The target was a bacterial O-acetyl-ADP-ribose deacetylase.

Target sequence: MQKTWSAGPGRLSVREGDITRLNVDAIVNAANSRLAGGGGVDGAIHHAAGIDLLQAACREIIREIGSLPPGEAVLTPGFNLSASHIIHTVGPIWRGGDDNEPALLGNAYRNSLRLAHRHELRTVAFPAISCGVYGYPVEDAARIALSALMEGLEQGLVTEAVMVLHGETAFRTWSRIAEDIL

Starting minibinder sequence: MSRAARVFPRFRGGDPDAAFESLMRRLLEALSPAGERNRRQLRDWMRSSRRVFDEELAERRRR

Predicted structure:
């Protein structure tokens, strides 16, 4: 299942599927600040990329930077993924909305798009950042995410952005929000 | 100005150029057992990262 909107010369898609199997220039990982892997989409990406390969790269990056703050992004190779690269970004943990969570979530999307642009990566797929165990309310997160993706496409940062949802229920929720705001 | 989208989060202390070179060297070493496809991916990523890192440093110096 997929729906697509135009954004100037680019396009935004909302899709149901498995982000680890997409043939795009980069997939975005909803990472933790230590780039340690874990459950959910983060664990699936580490497994599909080759857990030894990706963890070795992430360990060396963390050795140099200490941690990846919420809202920021860093690039690694995609290793065994179909995607050429992985953009790791950290979304906020939902604590009620008064700890700058909306801004940090928007920054995770914007900085991932800017990083893709700097590396000349044209097609980028995103998971629903912060909507798993981090607890961000899904409809609010969708509005922030889709607005940030549309803005980046209109600015020409990338030519295609794909929001990839796991399962039909998530797909229908995000598609409805997209129809409302796009 | 220096708050524009950054390619890498700020390296901890010291000379950022030396830190970047140290990271690249350690990645090559840690991933030396990888297959040829993965080594090509690593090299492509390193080349792109070097270019973007140099661009960021040049932007800082123009201030």
């Amino acid at each position: 299942m997929q729906k697509t909107w135009s954004a100037g010369p680019g396009r935004l898609s909302v899709r149901e599927g498995d982000i680890t199997r997409l043939n795009v220039d980069a997939i975005v990982n909803a990472a933790n600040s230590r780039l340690a892997g874990g459950g959910g989409v983060d664990g699936a990406i580490h497994h599909a990329a080759g857990i030894d390969l990706l963890q070795a790269a992430c360990r060396e990056i963390i050795r140099e930077i200490g941690s990846l703050p919420p809202g920021e992004a860093v690039l690694t190779p995609g290793f065994n993924l179909s995607a050429s690269h992985i953009i790791h970004t950290v979304g906020p943990i939902w604590r009620g909305g008064d700890d700058n969570e909306p801004a940090l979530l928007g920054n995770a999307y914007r900085n991932s798009l800017r990083l893709a642009h700097r590396h000349e990566l044209r097609t980028v797929a995103f998971p629903a950042i912060s909507c798993g165990v981090y607890g961000y309310p899904v409809e609010d997160a969708a509005r922030i995410a889709l607005s940030a993706l549309m803005e980046g496409l209109e600015q020409g940062l990338v030519t295609e952005a794909v929001m990839v949802l796991h399962g039909e229920t998530a797909f229908r929720t995000w598609s409805r929000i997209a129809e409302d705001i796009l | 100005m220096s708050r524009a989208a950054r390619v890498f989060p700020r390296f901890r202390g010291g000379d950022p150029d030396a830190a970047f070179e140290s990271l690249m060297r350690r990645l090559l070493e840690a991933l030396s057992p990888a297959g040829e496809r993965n080594r090509r991916q690593l090299r492509d990523w390193m080349r792109s990262s070097r270019r973007v890192f140099d661009e960021e440093l040049a932007e800082r110096r123009r201030r």

All structures and changes in binding described here were computational predictions, and none was checked by experiment.

The first candidate carried R12H/L31Q/N38W. Binder Arg12 had hydrogen-bonded to the target backbone at Arg63 and Glu64, Leu31 had packed on target Leu53 and Phe79, and Asn38 had hydrogen-bonded to target Asn80. It ranked far lower than the starting design, which remained the parent sequence. No reliable pose emerged, although a polar glutamine plausibly suited the hydrophobic Leu53/Phe79 patch poorly.

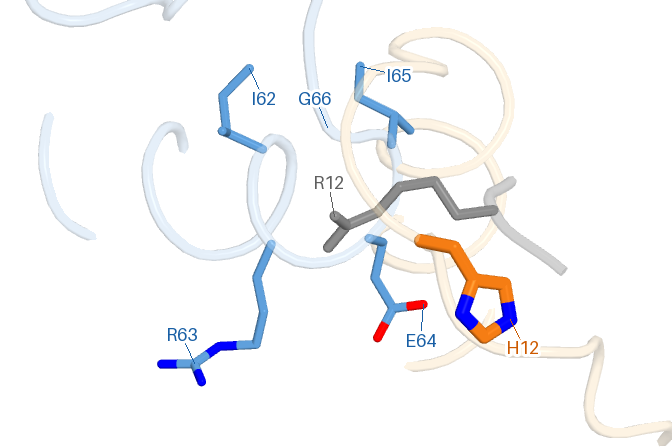
R12H overlaid on the parent pose near target Arg63, Glu64 and Ile65, with the old side chain gray, the new one orange and target residues blue. These views use one predicted model apiece and draw its polar contacts as dashes; the description keeps to bonds found in a majority of the models.

L27I/A34L altered binder Leu27, which lay against target Ala57 and Glu60, and Ala34, which grazed target Leu53. This candidate ranked higher and became the parent sequence. Ile27 packed on Glu60, Leu34 remained marginal, and binder Phe8 gained contact with target Ile61. Hydrophobic packing may have improved, but neither substitution was tested alone.

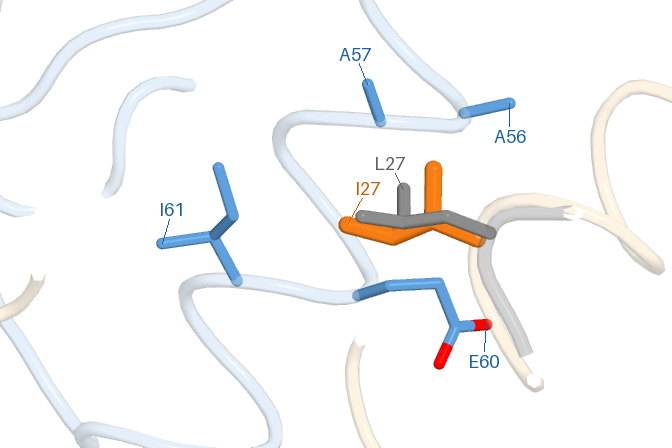
L27I beside target Ala57, Glu60 and Ile61.

In Q41A/L42V/S49T, binder Gln41 had packed on target Phe79 and hydrogen-bonded to its backbone, while Leu42 and Ser49 had only brushed target Pro77 and His119, respectively. The ranking fell sharply. The binder adopted a different pose, with Val42 on Phe79 and Ala41 making only glancing contacts. Alanine could not supply the side-chain hydrogen bond, which may have helped position the second helix.

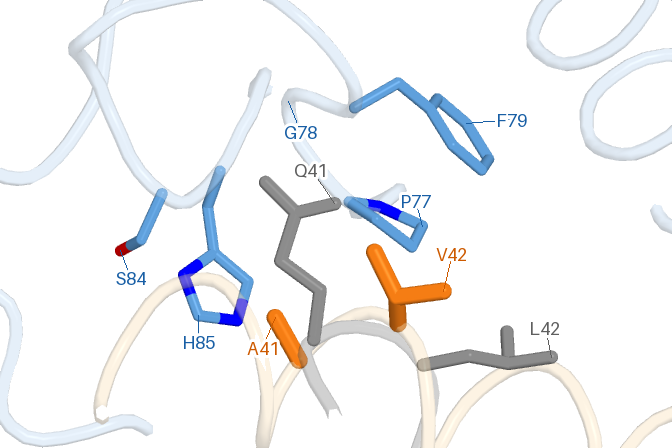
Q41A/L42V near target Pro77, Phe79, Ser84 and His85.

The next candidate was R26L/N38D/W45F. Binder Arg26 had formed salt bridges with target Glu60 and Glu64, and Asn38 had lain loosely beside target Asn80. Binder Trp45 had covered target Leu75, Thr76 and Pro77, hydrogen-bonding to the Leu75 backbone. The candidate ranked far lower and could not be placed with confidence. Losing either the positive charge or the indole hydrogen-bond donor could have been responsible.

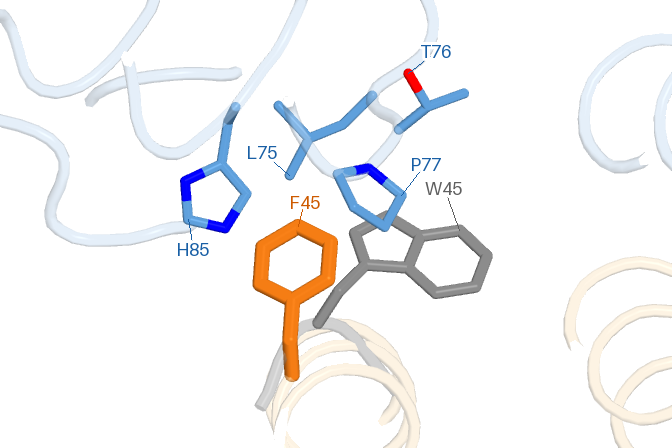
W45F overlaid on the parent pose near target Leu75, Thr76, Pro77 and His85.

S49T/E59Y replaced binder Ser49, at the edge of target His119, and Glu59, a salt-bridge partner of target Arg118. The ranking was essentially unchanged, and the parent sequence was kept. Thr49 stayed peripheral and Tyr59 made no steady contact. That salt bridge appeared dispensable, perhaps because binder Glu55 also paired with Arg118.

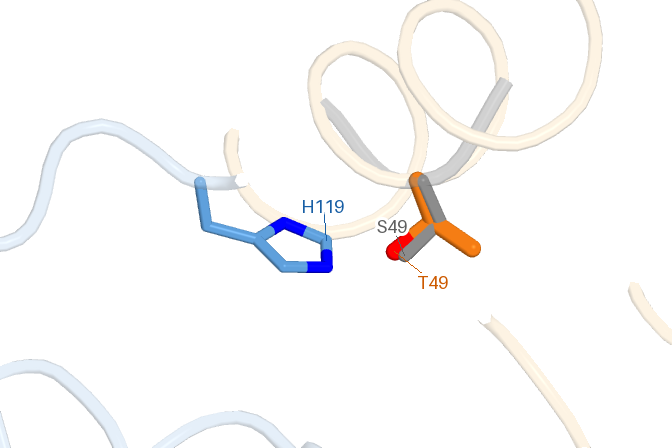
S49T beside target His119.

V7A/F11M/L31V involved binder Val7, which skimmed target Val74, Phe11, which packed on target Glu64, and Leu31, on target Leu53 and Phe79. Ranking higher, this candidate became the new parent sequence. Each replacement kept those contacts, while binder Ile27 gained packing on target Ile61, Asn38 packed on target Phe79, and Ala5 hydrogen-bonded through the backbone to target Arg118. Smaller nonpolar side chains may have let the binder settle closer, though their separate contributions were unresolved.

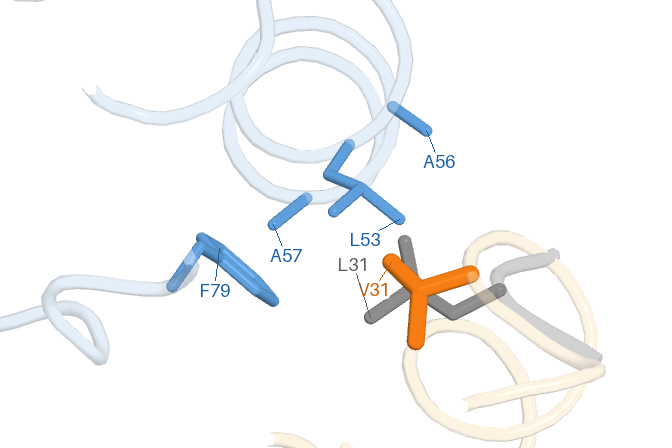
L31V near target Leu53, Ala56, Ala57 and Phe79.

Before the substitutions R3P/A4G/S49T, binder Arg3 and Ser49 had made light contact with target Arg114 and His119, respectively, and Ala4 had packed on target Arg118. This candidate ranked level with the parent sequence and was not retained. All the new residues touched the target only faintly, suggesting that these side chains contributed little.

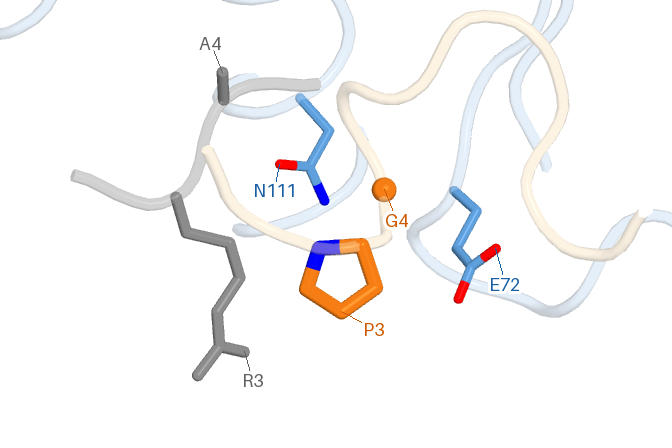
R3P/A4G near target Glu72 and Asn111, with the parent binder overlaid on the new pose.

M1V/L42V changed binder Met1 and Leu42, which had grazed target Leu157 and Pro77, respectively. No appreciable change in rank followed, so the parent sequence stood. Val1 packed on target His117 and Val42 on Pro77, without evident benefit. Since L42V and S49T had now each been tolerated, Q41A was the likeliest cause of the earlier drop with Q41A/L42V/S49T.

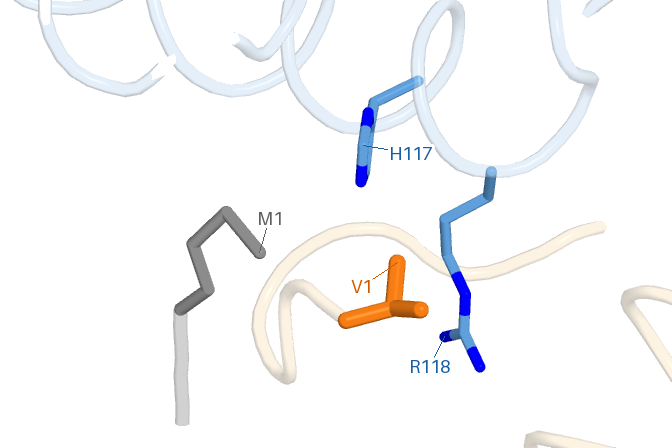
M1V near target His117 and Arg118, with the parent binder overlaid on the new pose.

In R12L/L23N/R51K, binder Arg12 had by then only skirted target Glu64 to Gly66, Leu23 had packed on target Glu60, Ile61 and Glu64, and Arg51 had hydrogen-bonded to the backbone of target Arg118. The candidate ranked much lower. Lys51 preserved its bond and Leu12 packed on Glu64. Asn23 hydrogen-bonded to the Glu60 backbone but lost Ile61, as did binder Phe8. The new polar contact probably did not compensate for the disrupted hydrophobic cluster.

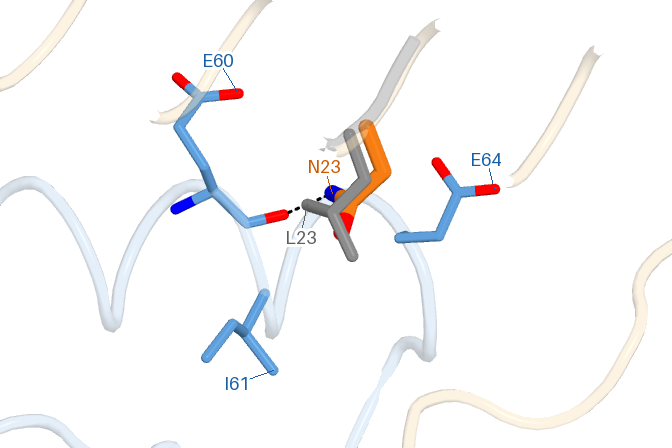
L23N beside target Glu60, Ile61 and Glu64.

R26E/L34I/E56H replaced binder Arg26, paired with target Glu60 and Glu64, along with Leu34 and Glu56, which lay at the margins of target Leu53 and Arg118, respectively. It ranked far below the parent sequence, with no dependable pose. Glu26 would have faced acidic residues, turning attraction into repulsion, and removal of the arginine was a feature shared with R26L/N38D/W45F.

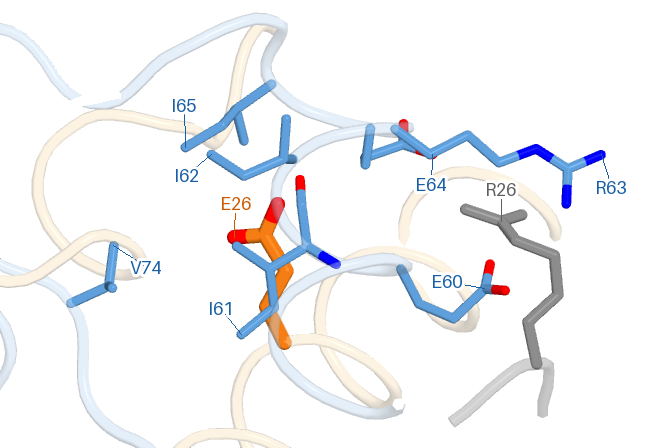
R26E overlaid on the parent pose near target Glu60, Arg63 and Glu64.

M1V/A4G combined substitutions at binder Met1, loosely beside target Leu157, and Ala4, against target Arg118. The two sequences ranked about equally, and the parent was kept. Val1 had no persistent contact and Gly4 only brushed target Arg114, again indicating a permissive N-terminus.

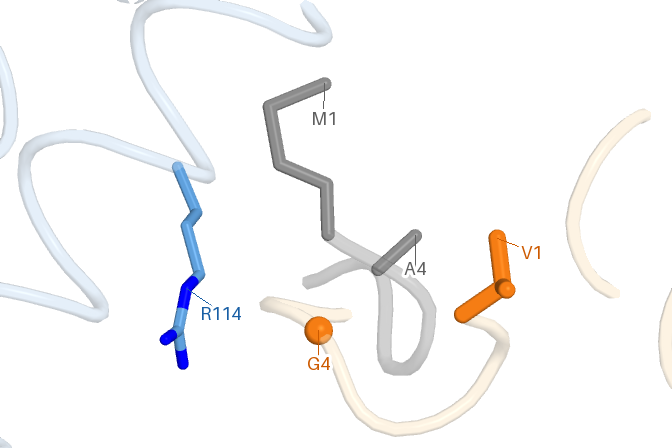
M1V/A4G near target Arg114, with the parent binder overlaid on the new pose.

For R10H/R37Q/E59R, the original contacts were binder Arg10 on target Pro69, Arg37 lightly on target Leu81 and Ser82, and the Glu59 salt bridge to target Arg118. A much lower rank resulted, and the pose was uncertain. Because tyrosine had been tolerated at position 59, repulsion between Arg59 and Arg118 was a better explanation than the missing salt bridge, although the other substitutions could have contributed.

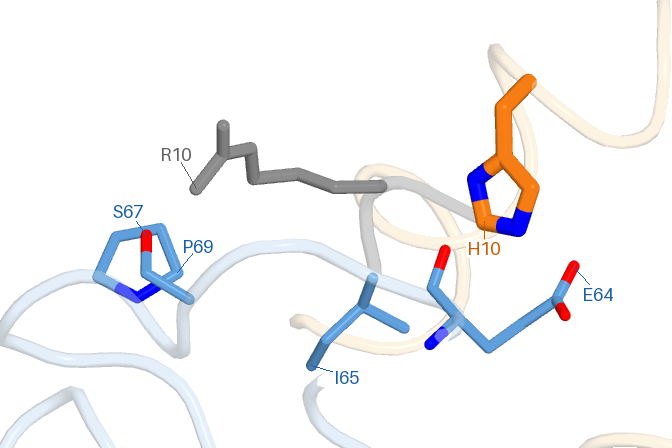
R10H overlaid on the parent pose near target Glu64, Ile65, Ser67 and Pro69.

R12E/A30N/E56D changed weakly engaged binder residues: Arg12 near target Glu64, Ala30 near target Ala56 and Glu60, and Glu56 near target Arg118. It ranked alongside the parent sequence without displacing it. Asn30 hydrogen-bonded to Glu60, Asp56 formed a salt bridge with Arg118, and Glu12 disengaged. These gains may have been offset by losses elsewhere, including the bond from binder Asn38 to target Asn80.

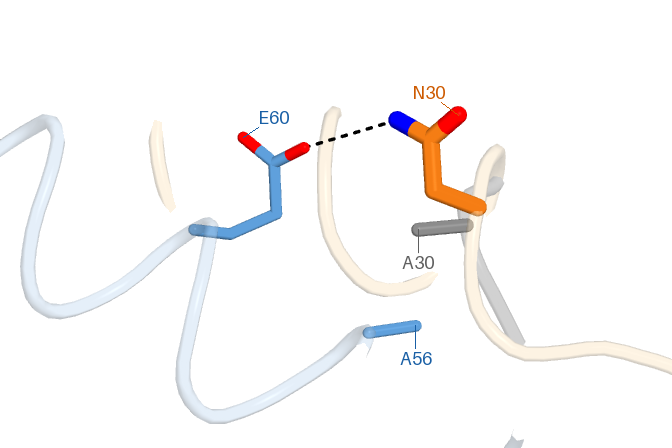
A30N beside target Ala56 and Glu60.

In R3K/A5P/L23K, binder Arg3 had grazed target Arg114, Ala5 had packed on target Arg114 and Leu115 with a backbone hydrogen bond to Arg118, and Leu23 had covered target Glu60, Ile61 and Glu64. The candidate ranked far lower and yielded no credible pose. Proline lacks a backbone NH and restricts the loop, while lysine would have put a charge against Ile61. Either could have outweighed any attraction of Lys23 to the nearby glutamates.

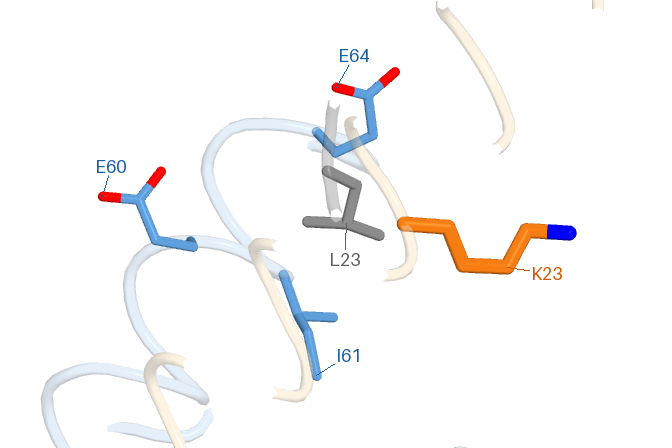
L23K overlaid on the parent pose near target Glu60, Ile61 and Glu64.

M11Y/Q41Y introduced tyrosines in place of binder Met11, on target Glu64, and Gln41, which was bonded to the backbone of target Phe79. Its rank dropped steeply. Tyr11 still packed on Glu64, and Tyr41 packed on target Phe79 and Ser84, but its hydrogen bond went to the backbone of target Ser82. Binder Ala5 lost its packing on target Arg114 and Leu115. As with alanine at position 41, the Phe79 backbone bond was absent, suggesting that glutamine's reach and polarity mattered.

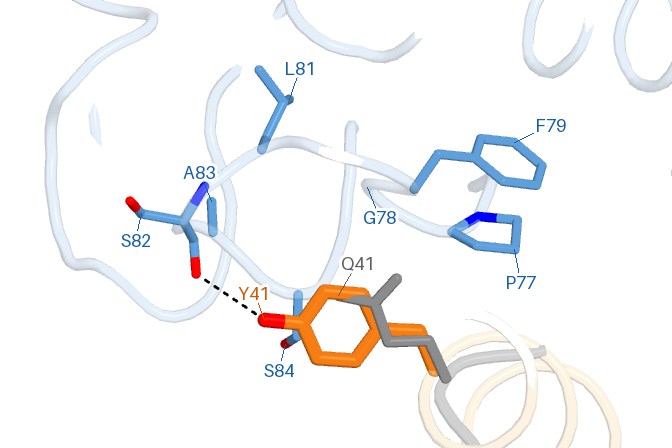
Q41Y near target Phe79, Ser82 and Ser84.

R12Y/R37I/N38F altered binder Arg12 and Arg37, marginal to target Glu64 and Ser82, respectively, and Asn38, which packed on target Phe79 and hydrogen-bonded to Asn80. This candidate ranked far lower. Tyr12 and Ile37 made no lasting contact. Phe38 packed on target Leu53, Phe79 and Asn80, but binder Ala5 lost its hold on target Arg114, Leu115 and Arg118. Added bulk may have shifted the binder at the expense of that distant contact.

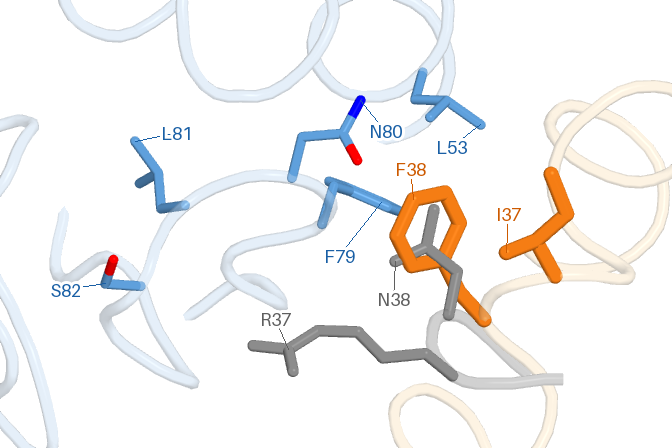
R37I/N38F near target Leu53, Phe79, Asn80 and Ser82.

The best design overall carried V7A/F11M/L27I/L31V/A34L. It ranked far higher than the starting design and had a confidently predicted interface.

Final sequence: MSRAARAFPRMRGGDPDAAFESLMRRILEAVSPLGERNRRQLRDWMRSSRRVFDEELAERRRR

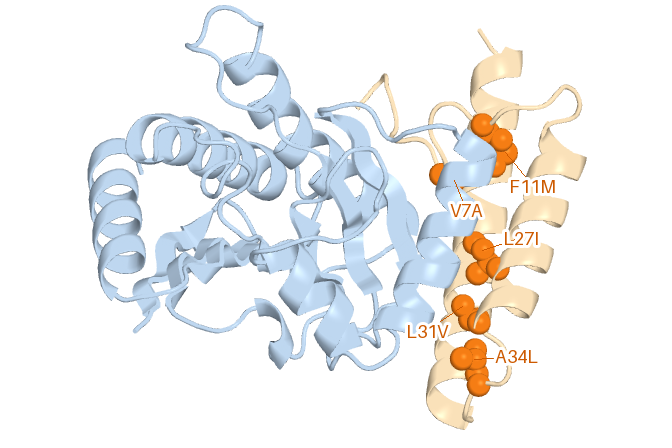
The final complex, with the target pale blue, the binder pale orange and side chains differing from the start shown as orange spheres.

The predictions favored nonpolar binder residues along the target helix: Phe8, Leu23 and Ile27 around target Ile61, and a compact Val31 against target Leu53 and Phe79. They also favored a positive charge at binder position 26, facing target Glu60 and Glu64. On the second helix, Gln41 and Trp45 combined packing with hydrogen bonds to the target backbone at Phe79 and Leu75, with a small, neutral Asn38 beside target Asn80. Target Arg118 was held by binder Ala5, Arg51, Val52 and acidic side chains, of which Glu59 was dispensable.

Binder positions 1, 3, 4, 42 and 49 tolerated the substitutions tried, and extra peripheral contacts brought no predicted gain. The predictions disfavored polar residues at binder positions 23 and 31, loss of Arg26 or Gln41, aromatic or acidic residues at 38, proline at 5 and arginine at 59, although each was tested only alongside other substitutions.